# An antibody Fv against acyl carrier protein

The target is acyl carrier protein from Peptoniphilaceae.

Target sequence: MRERILQLIADQFGRDVDELEEDMTFVDDLGADSIDIVELVMSIEDEFSIELEEDHLKELSTISDVIEYAKELNIEGE

Starting Fv, numbered sequentially along each chain: VH: QVQLVQSGAEVKKPGASVKVSCKASGYTFTDHAMSWVRQAPGQGLEWMGVIFSGGSTRYAQKLQGRVTMTTDTSTSTAYMELRSLRSDDTAVYYCARRRYTRLDVWGQGTTVTVSS VL: DIQMTQSPSSLSASVGDRVTITCRASEDIIFGLSWYQQKPGKAPKLLIYATDNLETGVPSRFSGSGSGTDFTLTISSLQPEDFATYYCQQGGSEWTFGQGTKLEIK

This is the structural model for those sequences.
């Protein structure tokens, strides 16, 4: 599941999955704008058939944050 | 129940190094990153950096080259080492658990005094 | 680096007062803003995360609001235990805190 999330991020931002590090920020390191973040959220929701909580979307600033959120939703445990 | 317990106060001379420990309990240590924040006497909070569970780090630009953050997952302990100490490094040093963009649990603080 | 400027730097108020503290960012804050309370000799305590969400156990008299570069912390009816220093914090690449607002009795 972690690998799938990393691949979705890589695809969204035109990067190789090997380039992604947990400390990378979406805005400063990956050049995300608000549209990019919305598209990433939608791709994660589609991939895992889930609905992400709006409360958490505003604090997912790094790759690590997205992986941490997926762990809280027990996605990797499925 | 979540608790961060830091090592005791330190007195150092300029040019020395200090290594502060932060032992975590009450949660799965590898689920969350650990940040370090310091506060000089009478001053505000200054973010020093973060160590993520995979071992990657990001340091405040001001401290780059002088700070090293590490963890020992077998003891659930985070460490912060600051080298080439100066008198303006005198501060209380906190570890704080990073959860997303927030610091939700803080250690009790470690006073480091740098004086000749 | 995003600089955070708090206003006022210090404030005197009475129990029962409504208090508003502001935090202004040098650039737009995309990922929301956190607020911390710190009492003398103690570690900071998280109050508000993602601009307007109360941390567990924080009294409902605390609220946060804002967007873009302008954010506020409001205490609707000041209590004796609320006299402290308050810090805002943004969580971009390099995290930064505001310089703090000291809330004193009277």
């Amino acid at each position: 599941m972690r690998e799938r999330i990393l691949q979705l991020i890589a695809d969204q931002f035109g990067r190789d999955v090997d380039e992604l590090e947990e400390d990378m920020t979406f805005v400063d390191d990956l050049g995300a704008d608000s549209i990019d973040i919305v598209e990433l959220v939608m791709s994660i929701e589609d991939e895992f058939s889930i609905e992400l909580e709006e409360d958490h979307l505003k604090e997912l600033s790094t790759i690590s944050d997205v992986i941490e959120y997926a762990k809280e939703l027990n996605i990797e445990g499925e | 129940q979540v608790q961060l317990v830091q090592s005791g106060a330190e007195v150092k001379k300029p040019g020395a190094s200090v290594k502060v420990s932060c032992k975590a309990s009450g949660y799965t240590f590898t689920d969350h990153a650990m940040s370090w924040v310091r506060q000089a006497p009478g001053q505000g909070l200054e973010w020093m950096g973060v160590i993520f569970s995979g071992g990657s780090t990001r340091y405040a630009q001001k401290l780059q080259g002088r700070v090293t953050m590490t963890t020992d997952t077998s003891t659930s302990t985070a460490y912060m080492e600051l080298r080439s100490l100066r008198s303006d490094d005198t501060a209380v040093y906190y570890c704080a658990r990073r959860r997303y963009t927030r610091l939700d649990v803080w250690g009790q603080g470690t006073t480091v005094t740098v004086s000749s | 680096d995003i600089q955070m400027t708090q206003s006022p730097s210090s404030l005197s108020a009475s129990v029962g007062d409504r208090v508003t503290i502001t935090c202004r960012a040098s650039e737009d804050i995309i990922f929301g803003l956190s607020w911390y309370q710190q009492k003398p000799g103690k570690a900071p305590k998280l109050l508000i995360y993602a601009t307007d969400n109360l941390e567990t156990g924080v009294p409902s008299r605390f609220s946060g609001s804002g967007s873009g570069t302008d954010f506020t912390l409001t205490i609707s009816s000041l209590q004796p235990e609320d006299f402290a220093t308050y810090y805002c914090q943004q969580g971009g690449s390099e995290w930064t805190f505001g310089q703090g607002t000291k809330l004193e009795i009277k």

Every structure and change in binding described here is a prediction, not a measurement.

## Around Asp65 and the Glu22 loop

The first mutant has glutamine in place of H:Arg98 (H: and L: mark the heavy and light chains; unprefixed residues are the target's). This CDR-H3 arginine forms a salt bridge with Asp65. The mutant is far less likely to bind, by the model, and yields no reliable complex. Glutamine can hydrogen-bond but has no charge, which suggests that Asp65 needs a positive partner. The starting Fv remains the working design, the one on which mutants are built and against which they are judged.

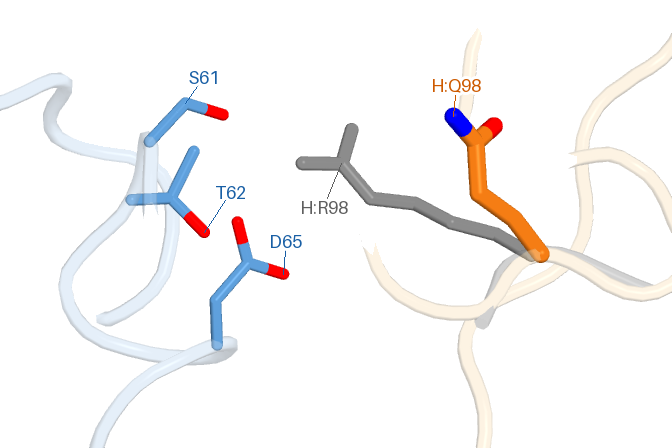
Glutamine in place of H:Arg98, laid onto the earlier pose near Ser61, Thr62 and Asp65, with the old side chain gray, the new one orange and target residues blue. Dashes in these pictures mark polar contacts in a single prediction; a bond that most other predictions lack is treated as absent in the text.

Next comes isoleucine in place of H:Phe52, whose ring rests against Glu22, Asp23 and Ser64. The mutation is predicted to be severely damaging. Isoleucine reaches the same residues and H:Ser56 gains a hydrogen bond to Asp23, but the bonds from the H:Gly54 backbone to Glu22 and from L:Ser93 to Thr25 disappear. A flat ring may seat CDR-H2 in a way that a branched side chain cannot.

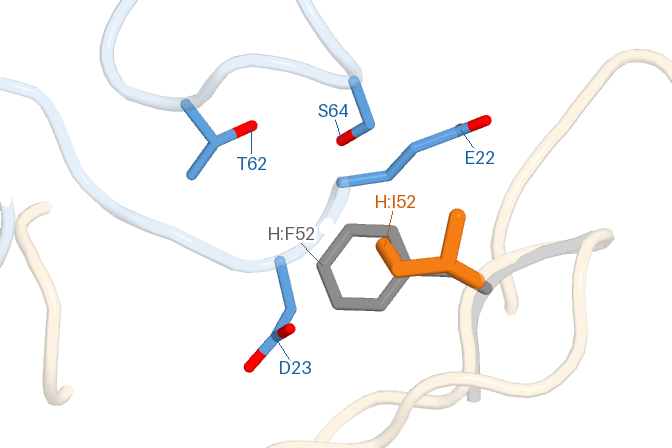
Isoleucine in place of H:Phe52, with Glu22, Asp23, Thr62 and Ser64.

A double mutant has asparagine in place of H:Ser53, which only grazes Glu22, and aspartate in place of L:Phe31, which lies against Val27, Ile37, Lys58, Leu60 and Ser61. It underperforms badly in silico, with no dependable placement on the target. A carboxylate on this partly hydrophobic patch is a plausible cause, although the two mutations are not separated.

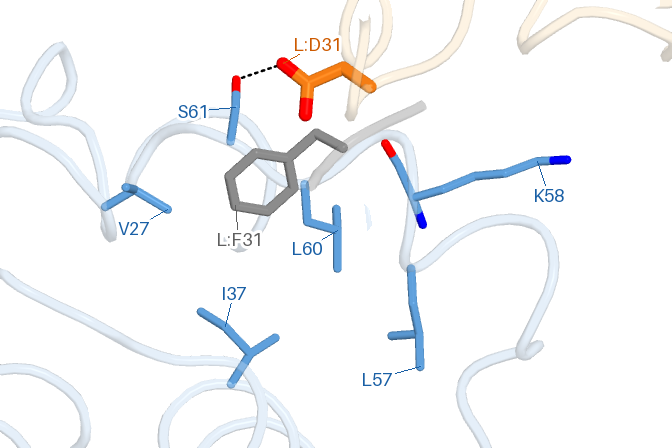
Aspartate in place of L:Phe31, with Val27, Ile37, Lys58, Leu60 and Ser61.

Another pair is tyrosine in place of H:Ser56 and valine in place of H:Arg58. The serine hydrogen-bonds to Glu22 and touches Asp23, while the arginine forms salt bridges with Asp23 and Asp29. By the model, binding becomes much less likely, and no convincing complex emerges. Valine cannot replace the salt bridges and tyrosine may crowd the loop, so either could be responsible.

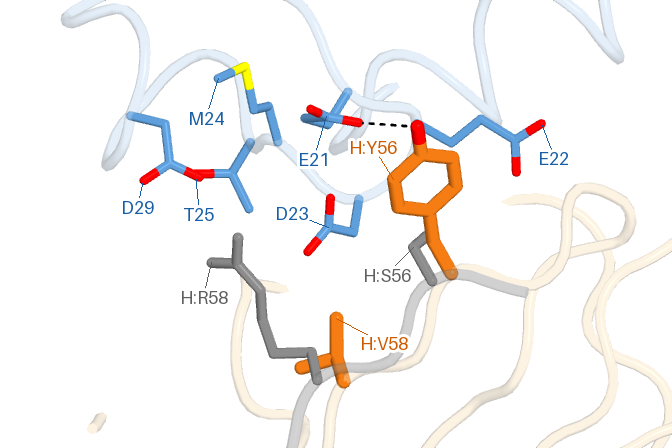
Tyrosine in place of H:Ser56 and valine in place of H:Arg58, with Glu21, Glu22, Asp23 and Asp29.

## Ser61 and the neighbouring contacts

In CDR-L3, the mutation is aspartate in place of L:Gly91, whose backbone hydrogen-bonds to Ser61. It is predicted to be highly damaging, and the Fv finds no trustworthy pose. The added negative charge may be unwelcome so near an acidic target, but there are no modelled contacts to confirm this.

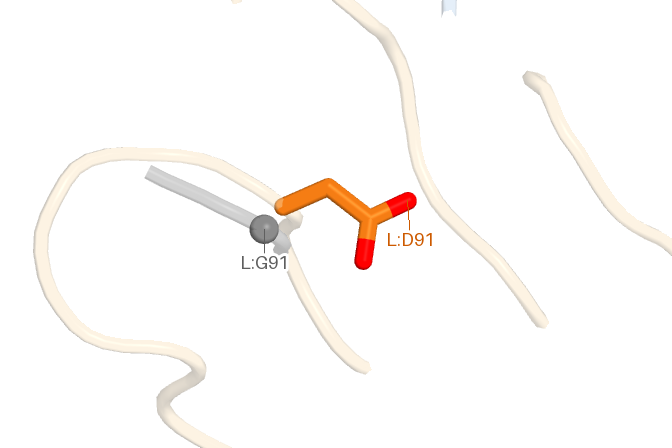
Aspartate in place of L:Gly91, laid onto the earlier pose, with no target residue near enough to draw.

The following mutant combines glutamate in place of H:Phe52 with threonine in place of H:Tyr100. The phenylalanine covers Glu22, Asp23 and Ser64. The tyrosine lies among His56, Glu59, Leu60, Asp65, Glu68 and Tyr69 and hydrogen-bonds to Glu72. The mutant underperforms heavily in silico and cannot be placed with confidence. Both rings are gone and a carboxylate is introduced beside acidic residues, all plausible contributors.

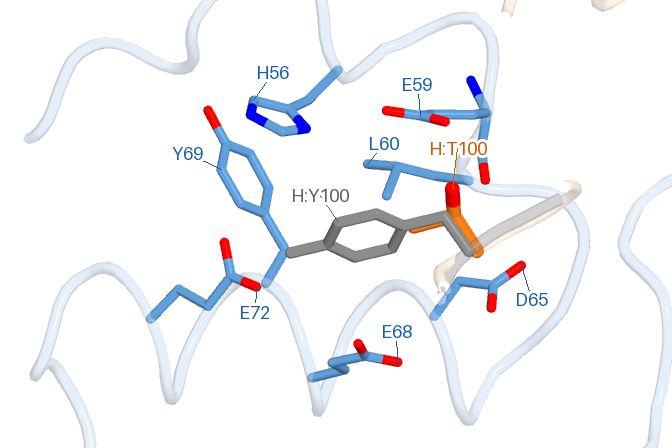
Threonine in place of H:Tyr100, laid onto the earlier pose among His56, Glu59, Asp65, Glu68, Tyr69 and Glu72.

Position H:53 is now changed alone, with aspartate in place of H:Ser53, the residue that grazes Glu22. The mutation is predicted to be tolerated, with no clear gain, and is not kept. Aspartate makes equally little contact, so this position probably lies too far out for its charge to matter. That tolerance also hints that L:Asp31 was the greater problem in the earlier pair.

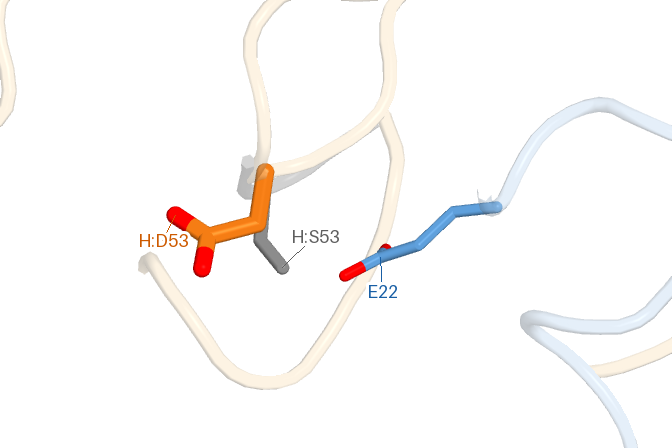
Aspartate in place of H:Ser53, with Glu22.

In CDR-L1, the next mutant has threonine in place of L:Phe31, the ring spanning Val27, Ile37, Lys58, Leu60 and Ser61. It outperforms the working design in silico and takes its place. Threonine touches only Ser61, so the contacts do not explain the gain. Perhaps a small, neutral side chain lets the rest of the interface settle more comfortably.

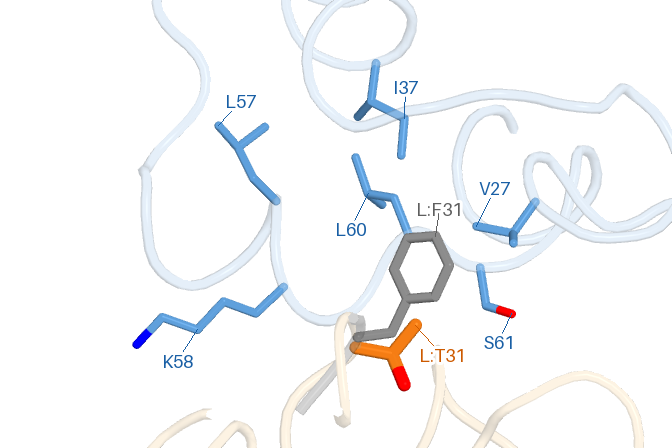
Threonine in place of L:Phe31, with Val27, Ile37, Lys58, Leu60 and Ser61.

## CDR-H3 and the acidic helices

With L:Thr31 carried forward, consider leucine in place of H:Tyr100. The tyrosine now contacts His56, Glu59, Asp65, Glu68 and Tyr69 and still hydrogen-bonds to Glu72. This mutant is less likely to bind, by the model. Leucine stays against Glu59, Asp65 and Glu68, and its backbone bonds to Glu68, but it loses His56, Tyr69 and Glu72. H:Arg58 also loses its packing against Asp23. The site appears to favor the reach and hydroxyl of tyrosine.

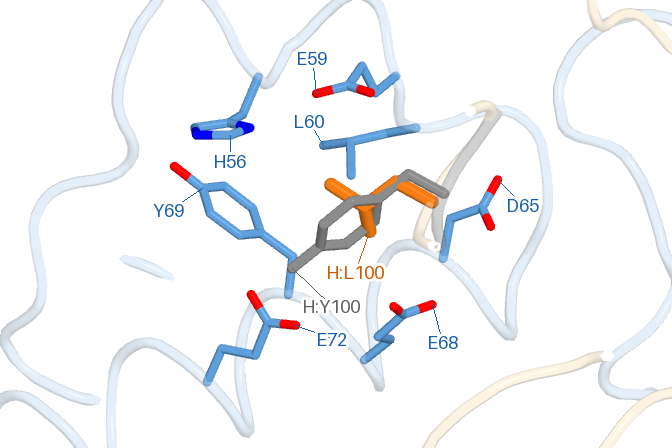
Leucine in place of H:Tyr100, with His56, Glu59, Asp65, Glu68, Tyr69 and Glu72.

The same leucine in place of H:Tyr100 is then paired with aspartate in place of H:Ser56, which bonds to Glu22 and touches Asp23. The combination is predicted to be severely damaging. Leucine touches Tyr69 this time but still lacks the bond to Glu72. H:Asp56 makes hydrogen bonds with Glu22, yet its charge sits close to Glu21, Glu22 and Asp23. Since leucine alone costs less, repulsion at H:56 probably accounts for the extra loss.

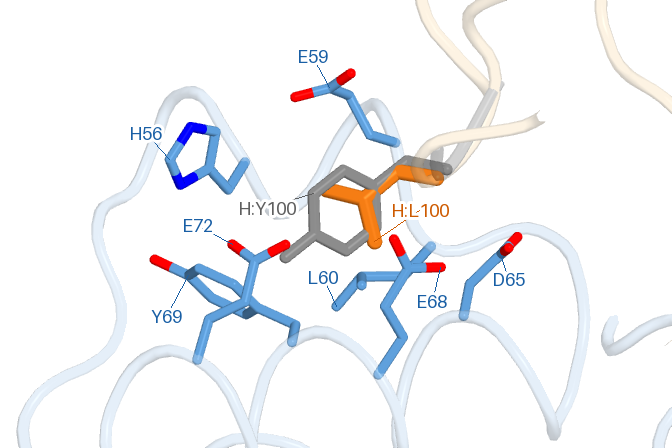
Leucine in place of H:Tyr100, with His56, Glu59, Asp65, Glu68, Tyr69 and Glu72.

The next mutant has leucine in place of H:Arg98, the partner of Asp65, and methionine in place of L:Gly91, which in this working design only brushes Ser61. The model finds it far less likely to bind and gives no reliable arrangement. Removing the charge at H:98 could be enough, as the glutamine mutant suggests, so little can be learned about the methionine.

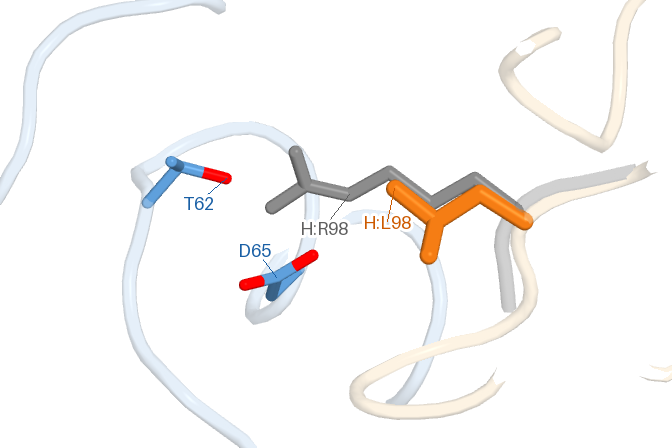
Leucine in place of H:Arg98, laid onto the earlier pose near Thr62 and Asp65.

Further along CDR-H3 comes leucine in place of H:Arg102, which forms a salt bridge with Glu59. The mutant underperforms in silico. Leucine hardly reaches Glu59, and the salt bridge between H:Arg99 and Glu72 is lost too, though the H:Tyr100 backbone gains a bond to Glu68. The arginine may therefore help position the whole loop as well as pair with its own acid.

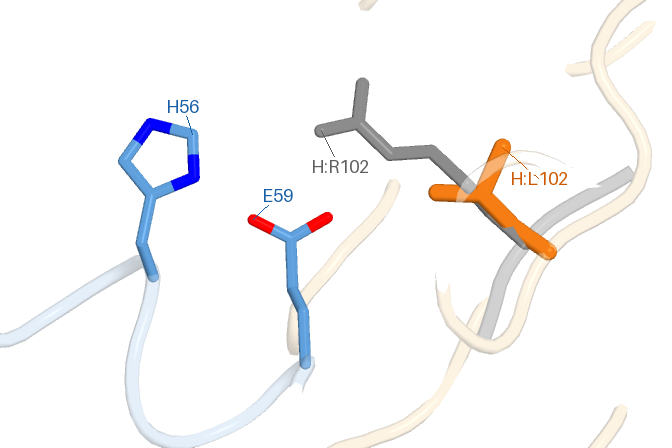
Leucine in place of H:Arg102, with His56 and Glu59.

## CDR-H1, CDR-H2 and the rim

Here the mutations are tyrosine in place of H:His32, which touches and hydrogen-bonds to Glu68, and phenylalanine in place of H:Ser53, at the fringe of Glu22. Together they are predicted to be damaging. Tyrosine touches Glu68 without the hydrogen bond, phenylalanine adds little contact, and the H:Gly55 backbone loses its bond to Glu22. New contacts elsewhere, including H:Arg98 with Thr62 and L:Ile30 with Val27, evidently do not compensate. The lost bonds may explain the result, but neither mutation is isolated.

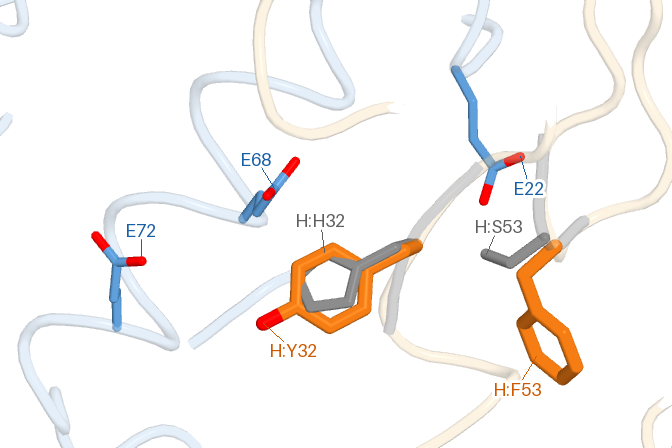
Tyrosine in place of H:His32 and phenylalanine in place of H:Ser53, with Glu22, Glu68 and Glu72.

Another mutant carries arginine in place of H:Gly54, whose backbone bonds to Glu22, and tryptophan in place of L:Asn53, which rests on Asp55. It is less likely to bind, by the model. The backbone bond survives and tryptophan still meets Asp55, but the new arginine lies against Arg2 as well as Glu22. Even an acidic target has positive spots, and repulsion here may contribute, as may the bulk of tryptophan.

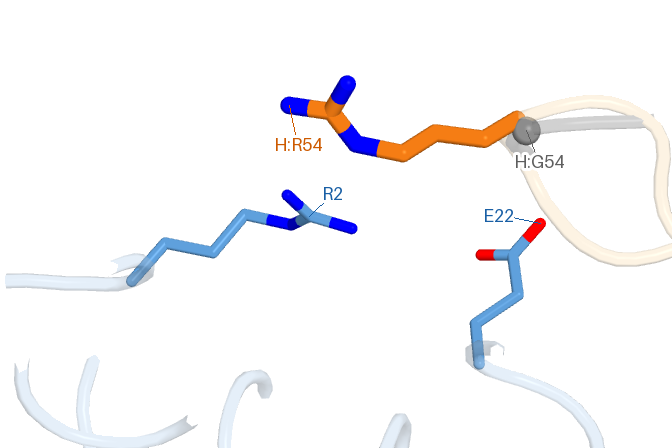
Arginine in place of H:Gly54, with Arg2 and Glu22.

Next are glutamate in place of H:Asp31, which forms a salt bridge with Lys71, and lysine in place of H:Ser56, the contact for Glu22 and Asp23. The pair is predicted to be advantageous, and this mutant becomes the working design. H:Lys56 lies along Glu21, Glu22 and Asp23, with a salt bridge to Glu21 and a backbone bond to Glu22. H:Glu31 gives up Lys71 and only skims Glu68. Nearby, H:Phe52 gains contact with Thr62, while H:His32 packs less against Glu68. Charge complementarity at H:56 would fit the earlier aspartate result, but the gain belongs to the pair.

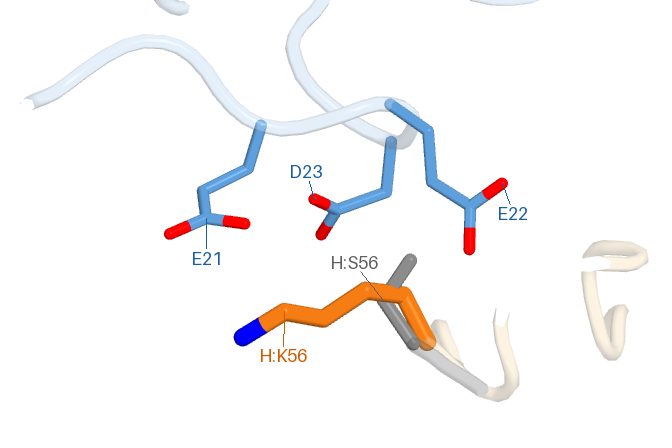
Lysine in place of H:Ser56, with Glu21, Glu22 and Asp23.

The adjacent mutation is lysine in place of H:Gly55, whose backbone bonds to Glu22. It performs about as well as the working design in silico and is not adopted. The backbone bond persists, but the lysine forms no salt bridge. Positive charge seems to add little unless it reaches an acid.

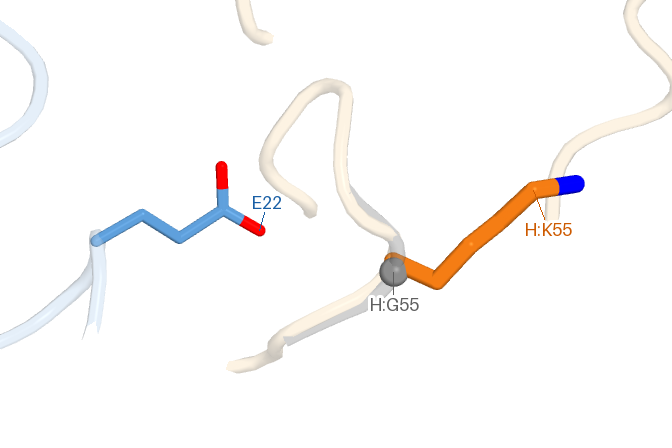
Lysine in place of H:Gly55, with Glu22.

## CDR-H3 together with the light chain

One mutant has phenylalanine in place of H:Tyr100, the hydrogen-bond partner of Glu72, and phenylalanine in place of L:Thr31, which touches Ser61. It is much less likely to bind, by the model. H:Phe100 packs broadly, now including Leu60, but loses His56 and cannot hydrogen-bond to Glu72. L:Phe31 spreads over Val27, Lys58, Leu60 and Ser61, and H:Phe52 loses Thr62. The mutant removes a hydroxyl and reverses an earlier favorable mutation, and both changes probably contribute.

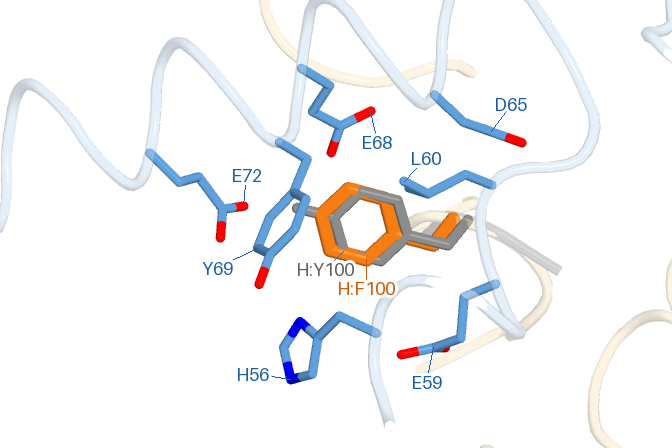
Phenylalanine in place of H:Tyr100, with His56, Glu59, Leu60, Asp65, Glu68, Tyr69 and Glu72.

The next pairing is lysine in place of H:Arg98, salt-bridged to Asp65, and asparagine in place of L:Gly91, whose backbone bonds to Ser61 in the current design. It is predicted to be tolerated, without clear benefit, and is not kept. Lysine preserves the salt bridge, while asparagine only brushes Ser61. H:Thr101 gains a bond to Glu59 and L:Ile30 touches Val27, but L:Ser93 loses its bond to Thr25. Positive charge thus seems to be what matters at H:98. At L:91, the acceptance of asparagine suggests that aspartate's problem was charge more than size.

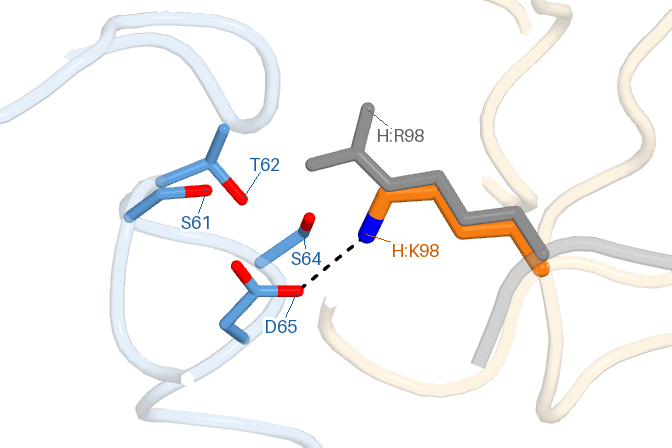
Lysine in place of H:Arg98, with Ser61, Thr62, Ser64 and Asp65.

## What the target wants from a binder

The best design carries threonine in place of L:Phe31, glutamate in place of H:Asp31 and lysine in place of H:Ser56. It outperforms the starting Fv in silico, and its interface is modelled with moderate confidence.

Final sequence: VH: QVQLVQSGAEVKKPGASVKVSCKASGYTFTEHAMSWVRQAPGQGLEWMGVIFSGGKTRYAQKLQGRVTMTTDTSTSTAYMELRSLRSDDTAVYYCARRRYTRLDVWGQGTTVTVSS VL: DIQMTQSPSSLSASVGDRVTITCRASEDIITGLSWYQQKPGKAPKLLIYATDNLETGVPSRFSGSGSGTDFTLTISSLQPEDFATYYCQQGGSEWTFGQGTKLEIK

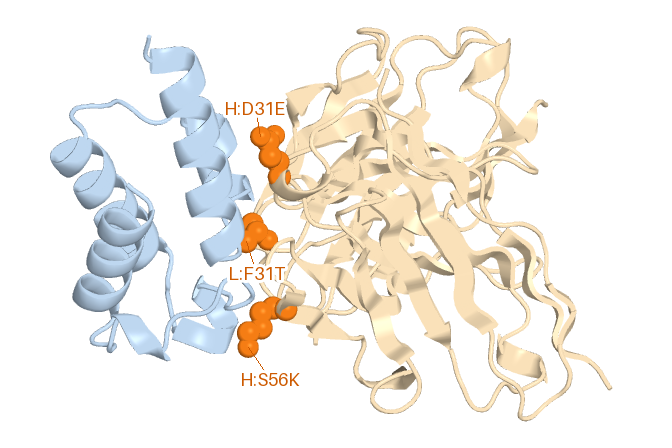
The final complex, with the target pale blue, the Fv pale orange and the side chains that differ from the start as orange spheres.

The predictions favor positive side chains aimed at particular acids. The clearest cases are arginine or lysine at H:98 for Asp65 and arginine at H:102 for Glu59. H:Lys56 with Glu21 and H:Arg58 with Asp23 and Asp29 fit the pattern, though they were changed only in pairs. H:Arg99 meets Glu72 but was never mutated.

Among these charges, the predictions favor phenylalanine at H:52, against the Glu22 loop, and tyrosine at H:100, with its hydroxyl reaching Glu72. Histidine at H:32 preserves a hydrogen bond to Glu68. At L:31, small, neutral threonine is preferred to phenylalanine despite its smaller footprint. H:53 and H:55 accept the single mutations tried, without gain.

The changes to avoid, by the model, are neutralizing H:98 or H:102, replacing the ring at H:52 or H:100, and putting negative charge at H:56 or L:91. Less certainly, the same goes for an acid at L:31 and for a positive side chain at H:54, where it meets Arg2.